The target was a bacterial YdhG-like domain-containing protein.

Target sequence: MEIEEFIESFDGNQREVIQIIHNLMIEIPGIDPKIRFKVPFYYRKTWVCYMNPIKGNAVELCFVRAKELDYSKKYLTFGKRVQVGGIMMTKPDKIDLPLIGLIVEEALALDESTPYTFKKKR

Starting nanobody, numbered sequentially along its chain: QVQLVESGGGLVRPGGSLRLSCAASGSGEFIWFMGWYRQAPGKQRELVARIGVGGLTEYADSVKGRFTISRDNAKNAVYLQMNSLKPEDTAVYYCNALVIGYERYDYWGQGTQVTVSS

Backbone model:
């Protein structure tokens, strides 16, 4: 399944949110979008983030090393997850894109500086 | 609608320095990257440098170590310090702002000429 086919499988707010976040992520040099576990993952040196559509009307942007994002982790919700934290989005015109950009840039800096950390924290 | 106002171009001898400035004005659209592209006669426009809202930078290989991009988010402004200029840097430099939303838009400045000549 290609990313475009994934996006087209949604309607309304979810489709627009997924499209906006995808448009943001593909502007990052060296980013590699892949469908894994039936959702869009974004890689550069390692896993950076993925989009998790929530049944009904929302999308969560999930950061795989969120526990290590010293500046951004306070904006992320972990729930029962230990290392993954996310930010929930529902309406496309209400997305805090400046905050998303800052979180993504911190996640990319972490990815660049310590690419093997996840293998040791299993 | 985003309007970009550039300044700082000019004529300089090889080895000299110039500082380009660009300020964005307009609506509350999200400008993720700001930076410069350049175009020499007969060549395609190419990225020189750009910087994201959180400081993530991208440089063309040909300018690394000589050019430094910086950004002031409060002023919606971006700056390119160009040191150790070479004749090969001669081009029109265009400010760019990349807006992210449901659609992706590039906004461009009018261009400013940089000429590096003996």
């Amino acid at each position: 399944m290609e990313i475009e086919e994934f996006i087209e499988s949604f309607d309304g707010n979810q489709r627009e949110v997924i499209q906006i976040i995808h448009n943001l992520m593909i502007e990052i040099p060296g980013i590699d979008p892949k469908i894994r576990f039936k959702v869009p993952f974004y890689y550069r040196k390692t896993w950076v983030c993925y989009m998790n559509p929530i049944k009904g009307n929302a999308v969560e942007l999930c950061f795989v090393r969120a526990k290590e994002l010293d500046y951004s982790k306070k904006y992320l919700t972990f729930g029962k997850r230990v290392q993954v934290g996310g930010i929930m989005m529902t309406k496309p015109d209400k997305i805090d894109l400046p905050l998303i950009g800052l979180i993504v840039e911190e996640a990319l800096a972490l990815d660049e500086s310590t690419p093997y950390t996840f293998k040791k924290k299993r | 609608q985003v309007q970009l106002v550039e300044s700082g171009g000019g004529l300089v001898r090889p080895g000299g320095s110039l500082r380009l400035s660009c300020a964005a004005s307009g609506s509350g659209e999200f400008i993720w990257f700001m930076g410069w592209y350049r175009q020499a006669p007969g060549k395609q426009r190419e990225l020189v440098a750009r910087i994201g809202v959180g400081g993530l930078t991208e440089y063309a290989d040909s300018v690394k170590g000589r050019f430094t991009i910086s950004r002031d988010n409060a002023k919606n402004a971006v700056y390119l310090q160009m040191n150790s200029l070479k004749p090969e840097d001669t081009a029109v430099y265009y400010c760019n702002a990349l807006v992210i939303g449901y659609e992706r838009y590039d906004y461009w400045g009018q261009g400013t000429q940089v000429t590096v000549s003996s």

All structures and outcomes here came from computational prediction, and no affinity was measured.

The predicted effect of F30Y/G52D/R104V on binding was strongly negative. In the starting binder, Phe30 of CDR1 rested on target Leu97 and Pro98, Gly52 of CDR2 grazed target Glu105, and Arg104 of CDR3 formed a salt bridge with target Glu27. The variant could not be placed reliably. An aspartate near a glutamate and the removal of a charge pair were both plausible costs, but neither was tested alone.

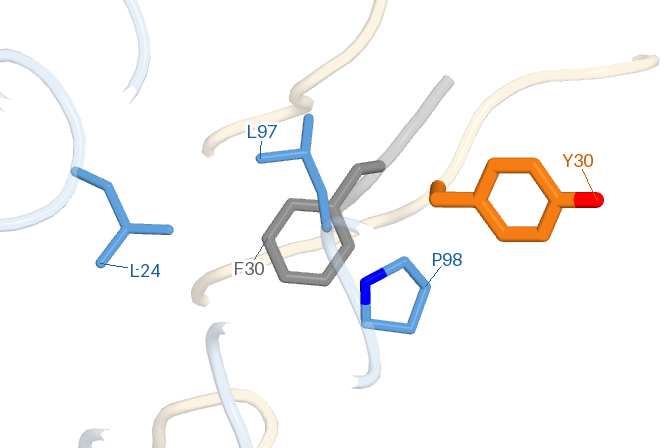
F30Y is laid onto the earlier pose near target Leu24, Leu97 and Pro98, with the old side chain gray, the new one orange and target residues blue. Here and below, any dashes link polar atoms that lie close in one sampled model; the description keeps to bonds found in a majority of the models.

The W32T/G52K/I100Y variant was dropped, as it was predicted to bind far worse. Binder Trp32 had covered target Leu24, Glu27 and Ile28 while hydrogen bonding to Glu105, and binder Ile100 had lain against target Asn23 and Leu24. No dependable pose emerged. Threonine is too small to replace an indole ring, which may have mattered, although the other substitutions could also have contributed.

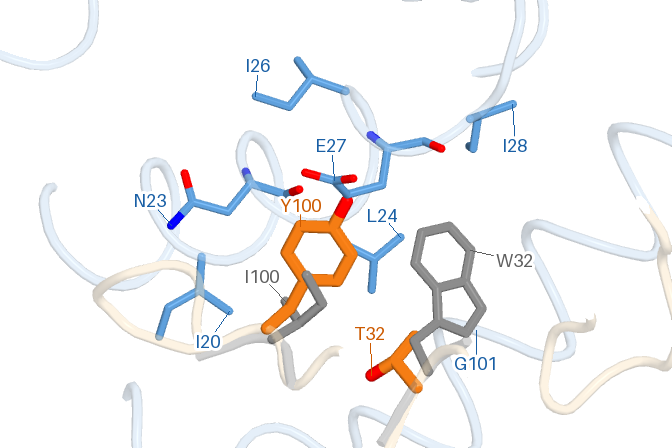
I100Y and W32T are laid onto the earlier pose near target Asn23, Leu24, Glu27 and Ile28.

Under F30R/G54H/Y102K, predicted affinity went down sharply. The binder shifted, with its Arg30 pairing with target Glu112 and its His54 hydrogen bonding to target Glu105 and Glu112. However, binder Lys102 kept none of the tyrosine's contacts with target Glu16, Gln19, Ile20 and Asn23. The binder also lost the Trp32 hydrogen bond to target Glu105 and the Arg50 salt bridge to target Glu27. The new polar contacts apparently could not repay the loss of the original ones.

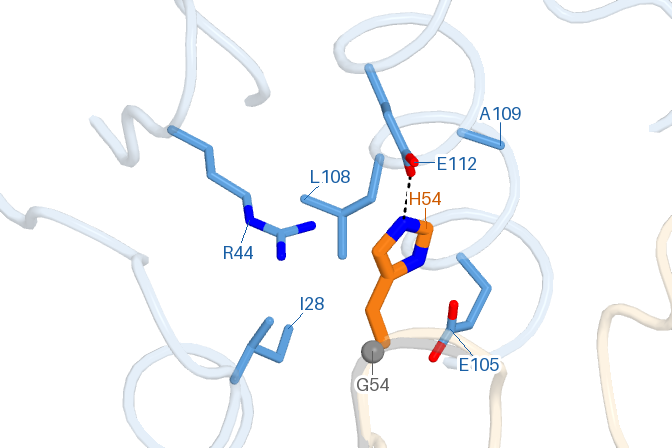
G54H is shown near target Glu105, Leu108, Ala109 and Glu112, with the old binder laid onto the new pose.

Relative to the working design, still the starting sequence, G52L/L56F/G101P was predicted to be detrimental. Binder Leu52 and Phe56 both reached target Ile28, and the phenylalanine also met Pro29, Arg44 and Leu108. Binder Pro101 touched target Leu97 but lacked glycine's backbone hydrogen bond to target Asn23, and binder Trp32 lost its bond to target Glu105. Proline has no amide hydrogen and restricts the backbone, so the added packing may have come at the expense of hydrogen bonding.

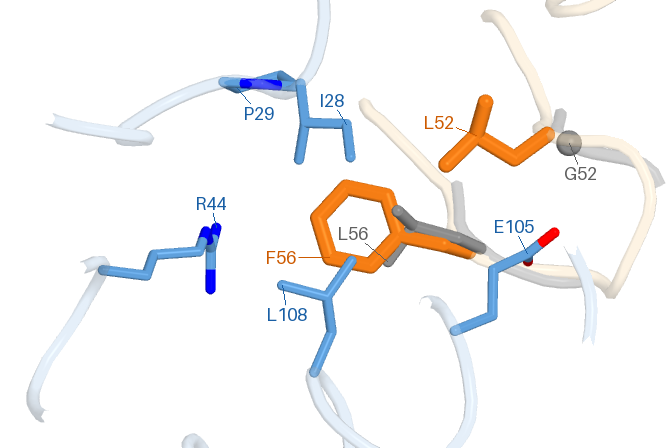
L56F and G52L are shown with target Ile28, Pro29, Arg44, Glu105 and Leu108.

The computed effect of F30W/G55Y/E58Q on binding was negative. Binder Trp30 kept the contacts with target Leu97 and Pro98 and added Gly101, which binder Val53 no longer touched. The binder's Tyr55 preserved the backbone bond to target Glu105, and its Gln58 stayed against target Pro29. These modest changes did not explain the decline.

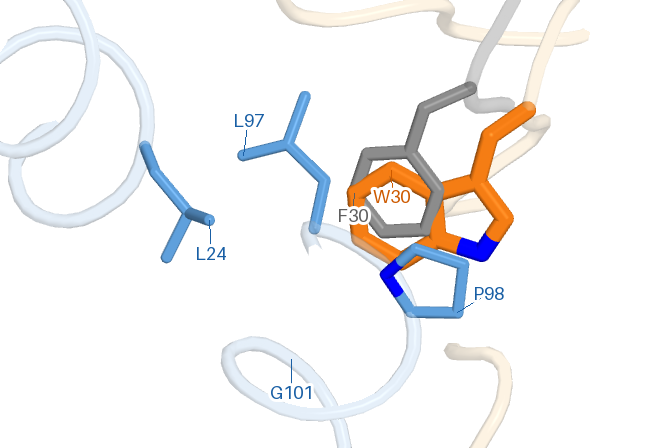
F30W is shown with target Leu24, Leu97, Pro98 and Gly101.

The L98R variant was a keeper, predicted to bind better. In CDR3, Leu98 had simply rested against target Glu27, whereas arginine kept that contact and added a salt bridge. Its long side chain and positive tip probably suited this glutamate, already paired with binder Arg50 and Arg104. Binder Trp32 also gained packing against target Gly101 and Glu105. This variant became the working design.

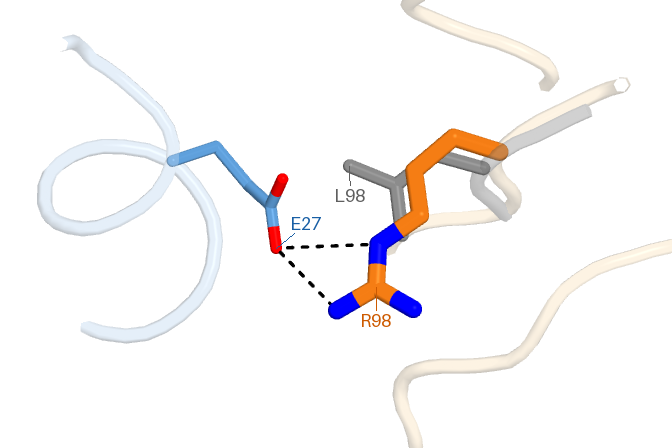
L98R is shown with target Glu27.

Under R98S/I100F/Y102D, modelled affinity fell steeply, and no reliable pose was found. Serine removed the binder's newly gained charge partner for target Glu27, phenylalanine added bulk beside target Asn23 and Leu24, and aspartate put a negative charge where the tyrosine had met target Glu16. Any of these could have unsettled CDR3.

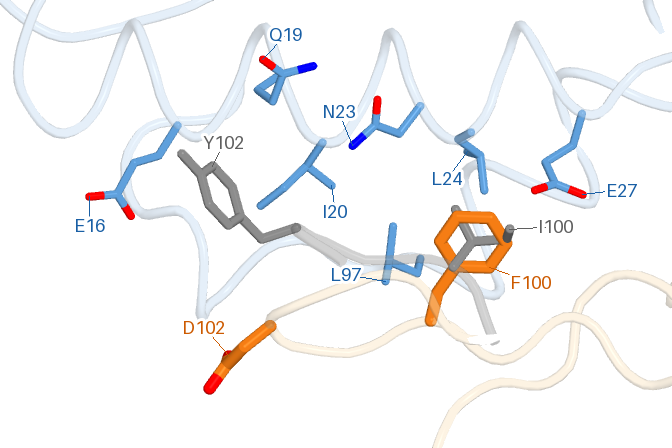
I100F and Y102D are shown with target Glu16, Gln19, Ile20, Asn23 and Leu24.

G54M/L56R/I100W was predicted to be highly detrimental relative to the working design. Binder Gly54 and Leu56 had belonged to a CDR2 turn whose backbone hydrogen bonded to target Glu105, while binder Ile100 had fitted against target Asn23, Leu24 and Glu27. Larger side chains may have distorted the turn or crowded that helix, but without a trustworthy pose the cause stayed open.

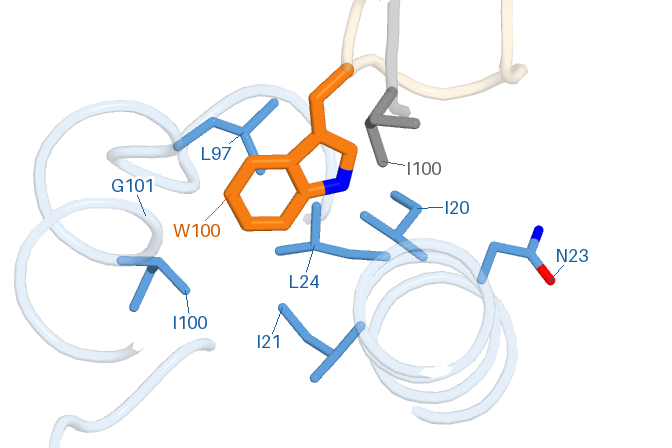
I100W is shown with target Ile20, Asn23, Leu24 and Leu97.

The predicted effect of V99A on binding was positive. Neither valine nor alanine at this CDR3 position made a lasting contact with the target, so the contacts offered no explanation. A smaller side chain perhaps helped the loop position its neighbours, Arg98 and Ile100. V99A joined L98R in the working design.

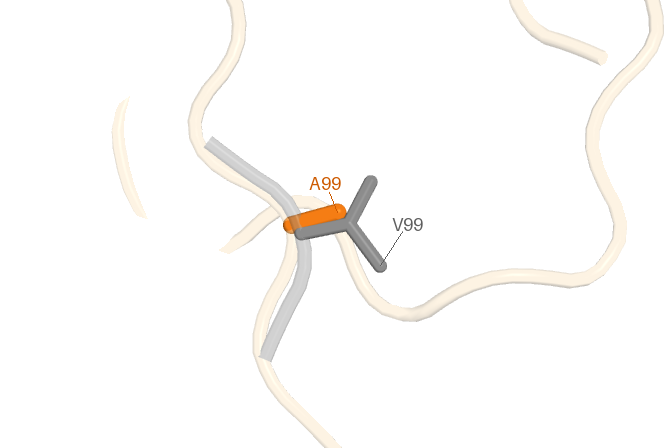
V99A is shown with no target residue close enough to draw.

The V53Y variant was discarded, with much weaker predicted binding. Binder Val53 had touched target Leu102 and bonded through its backbone to target Glu105. Tyrosine did both and also reached target Pro98, but the salt bridge from binder Arg50 to target Glu27 disappeared. The larger ring may have altered how CDR2 sat, weakening a charge pair elsewhere.

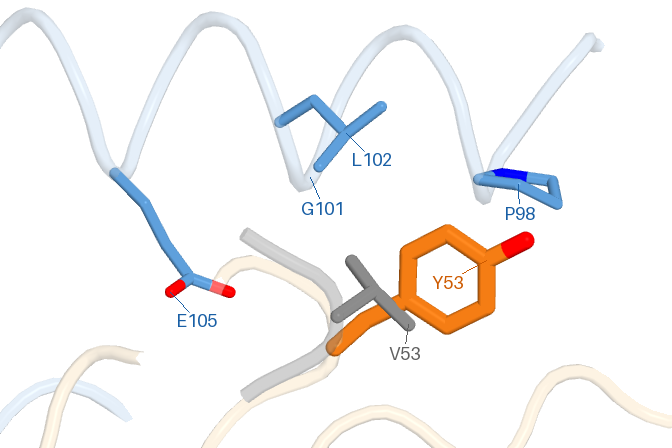
V53Y is shown with target Pro98, Gly101, Leu102 and Glu105.

Under Y102K, predicted affinity went far down. Binder Tyr102 had lain along target Glu16, Gln19 and Ile20. Lysine retained the Ile20 contact and the backbone bond to target Asn23, and even formed a salt bridge with Glu16, but no longer packed against Glu16 or Gln19. Covering this helix seemed to be worth more than adding a flexible charge pair.

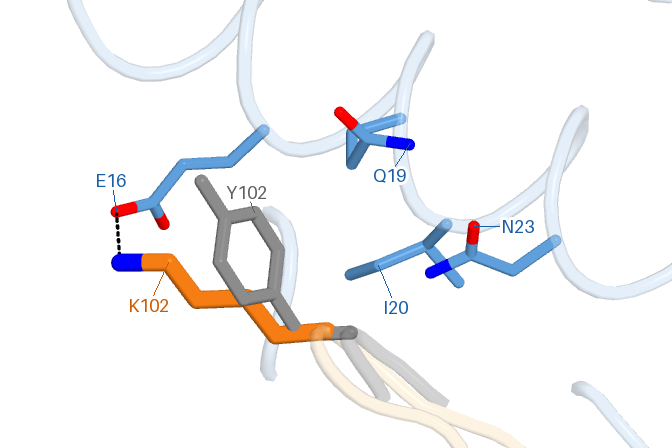
Y102K is shown with target Glu16, Gln19, Ile20 and Asn23.

The reversion R98L was computed to be detrimental relative to the working design. Leucine still touched target Glu27 but could not form the salt bridge. Binder Phe33 also lost contact with Glu27, while binder Arg104 traded packing against target Asn23 and Ile26 for packing against that glutamate. This supported the value of Arg98 in a second background, now containing Ala99.

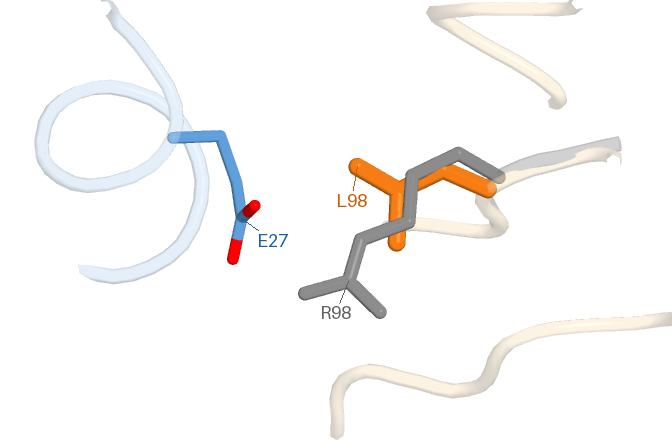
R98L is shown with target Glu27.

The modelled effect of V53A/E58I/Y102I on binding was strongly negative. Binder Ala53 lost valine's contact with target Leu102, binder Ile58 settled against target Pro29, and binder Ile102 reached the same residues as the tyrosine had. Binder Arg50 also lost its hydrogen bond to the backbone of target Glu27. The visible losses lay in CDR2, although no single substitution could be blamed.

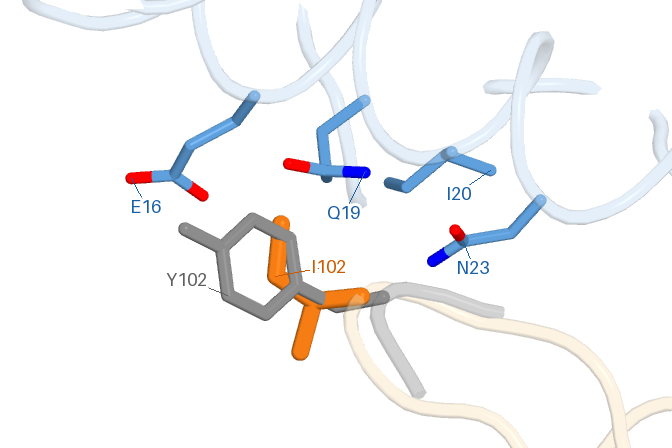
Y102I is shown with target Glu16, Gln19, Ile20 and Asn23.

The F30Y variant was dropped because it was predicted to bind far worse. Both rings rested on target Leu97 and Pro98, and the only contact lost was between binder Tyr102 and target Ile20. A hydroxyl may have been costly beside this nonpolar patch, but the contacts hardly accounted for so large a decline.

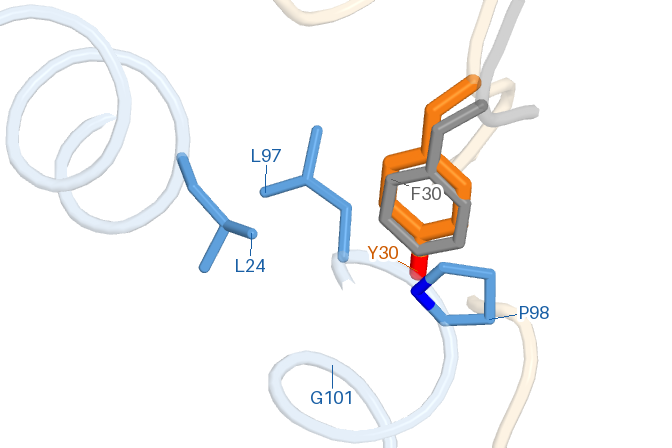
F30Y is shown with target Leu24, Leu97, Pro98 and Gly101.

Under G101F, expected affinity dropped greatly. Binder Phe101 kept the backbone bond to target Asn23 and added packing against target Ile20 and Leu97. Meanwhile, binder Trp32, Tyr102 and Arg104 lost their packing against target Glu27, Gln19 and Asn23, respectively. As with the earlier proline variant, a local gain came with other losses, suggesting that glycine's small size or flexibility helped the loop fit.

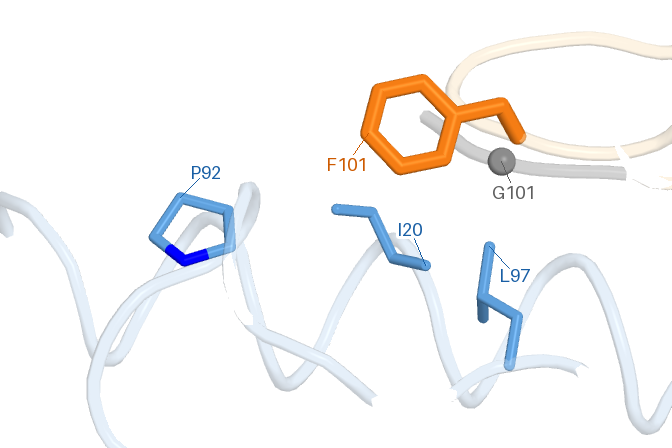
G101F is shown with target Ile20, Pro92 and Leu97.

E58V was predicted to be detrimental compared with the working design. Glutamate and valine at this binder position each only brushed target Pro29, but binder Phe33 lost its contact with target Glu27. The cost was probably indirect, and the contacts at position 58 did not explain it.

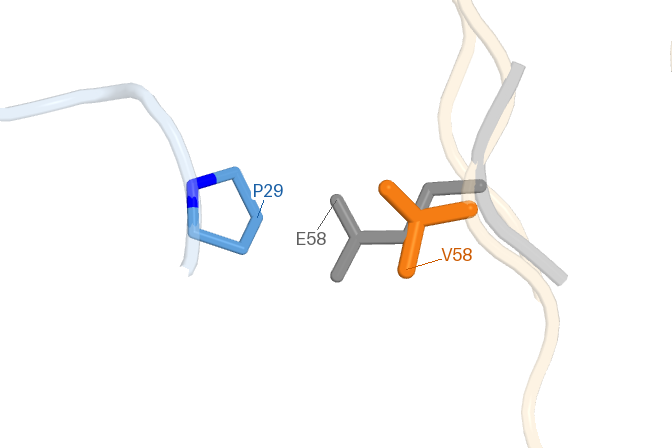
E58V is shown with target Pro29.

The predicted effect of E103Y/Y105K/D106S on binding was positive. Binder position 103 only skimmed target Asn23 before and after, and positions 105 and 106 made no persistent target contact. Elsewhere, binder Leu56 gained packing against target Leu108. Removing two acidic residues and adding a lysine made CDR3 more positive, which may have suited this glutamate-rich site, though a change in loop shape was also possible. All three substitutions entered the working design, with their separate contributions unknown.

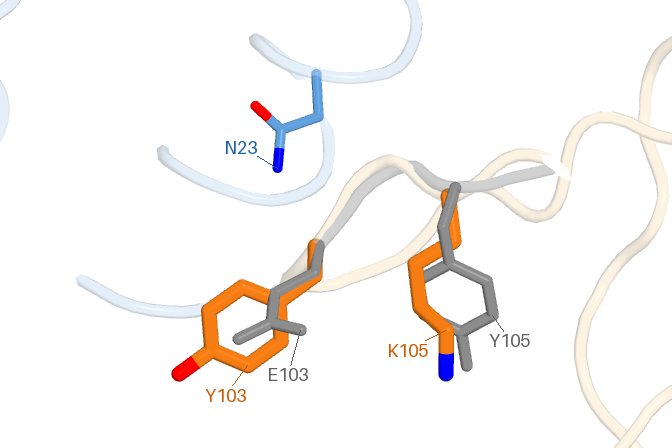
E103Y and Y105K are shown with target Asn23.

The E29L/R98L/S106D variant was set aside, with far weaker predicted binding. Binder positions 29 and 106 had no stable target contact in either form. Target Glu27 lost its salt bridges to both binder position 98 and Arg50, and binder Phe33 came away from target Glu27 and Ile28. R98L had already been unfavorable alone, but the steeper decline here could also have involved its companions or the changed background.

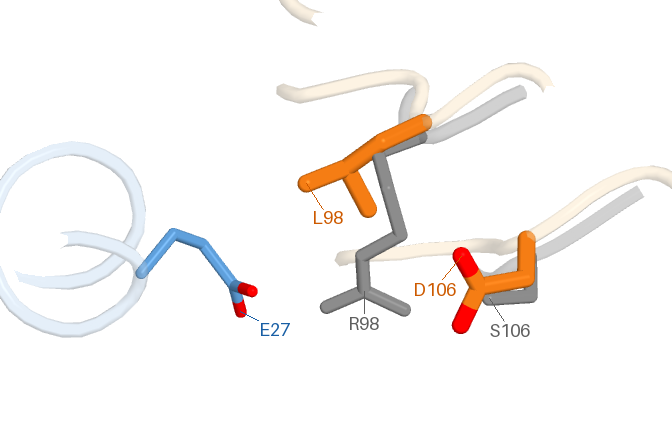
R98L and S106D are shown with target Glu27.

The best design overall carried L98R/V99A/E103Y/Y105K/D106S. It was predicted to bind far better than the starting nanobody, and its interface was modelled with confidence.

Final sequence: QVQLVESGGGLVRPGGSLRLSCAASGSGEFIWFMGWYRQAPGKQRELVARIGVGGLTEYADSVKGRFTISRDNAKNAVYLQMNSLKPEDTAVYYCNARAIGYYRKSYWGQGTQVTVSS

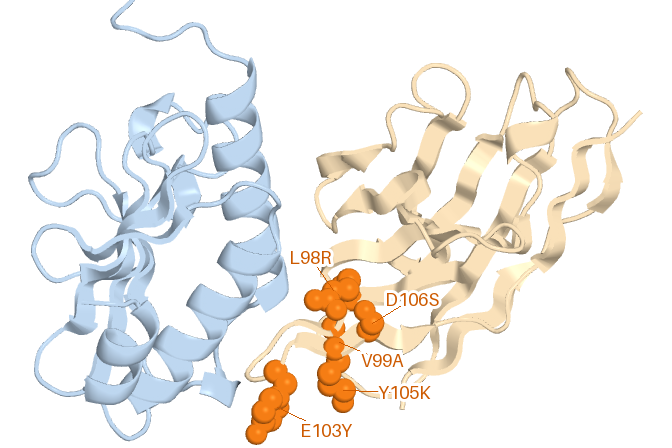
The final complex is shown with the target pale blue, the binder pale orange and the side chains that differ from the start as orange spheres.

The predictions favored a binder that engaged two target glutamates in different ways. Target Glu27 took positive side chains, from binder Arg50, Arg98 and Arg104. Target Glu105 took hydrogen bonds from binder Trp32 and from the backbone of binder residues 53 to 56, where valine, two glycines and leucine remained preferred. Around these, the favored binder placed Phe30 on target Leu97 and Pro98, the aromatic Trp32 and Phe33 against target Glu27 and Ile28, and the aliphatic Ile100 against target Asn23 and Leu24. Its small Gly101 and broad Tyr102 bonded through their backbones to target Asn23, with the tyrosine covering the adjoining helix.

Away from direct contact, the predictions favored alanine at binder position 99 and, as a group, the substitutions that made CDR3 less acidic. They disfavored tyrosine at binder position 30, large rings at 53 and 101, valine at 58, lysine at 102 and the removal of Arg98. Extra local contacts generally did not pay when established hydrogen bonds, salt bridges or packing were lost along the way.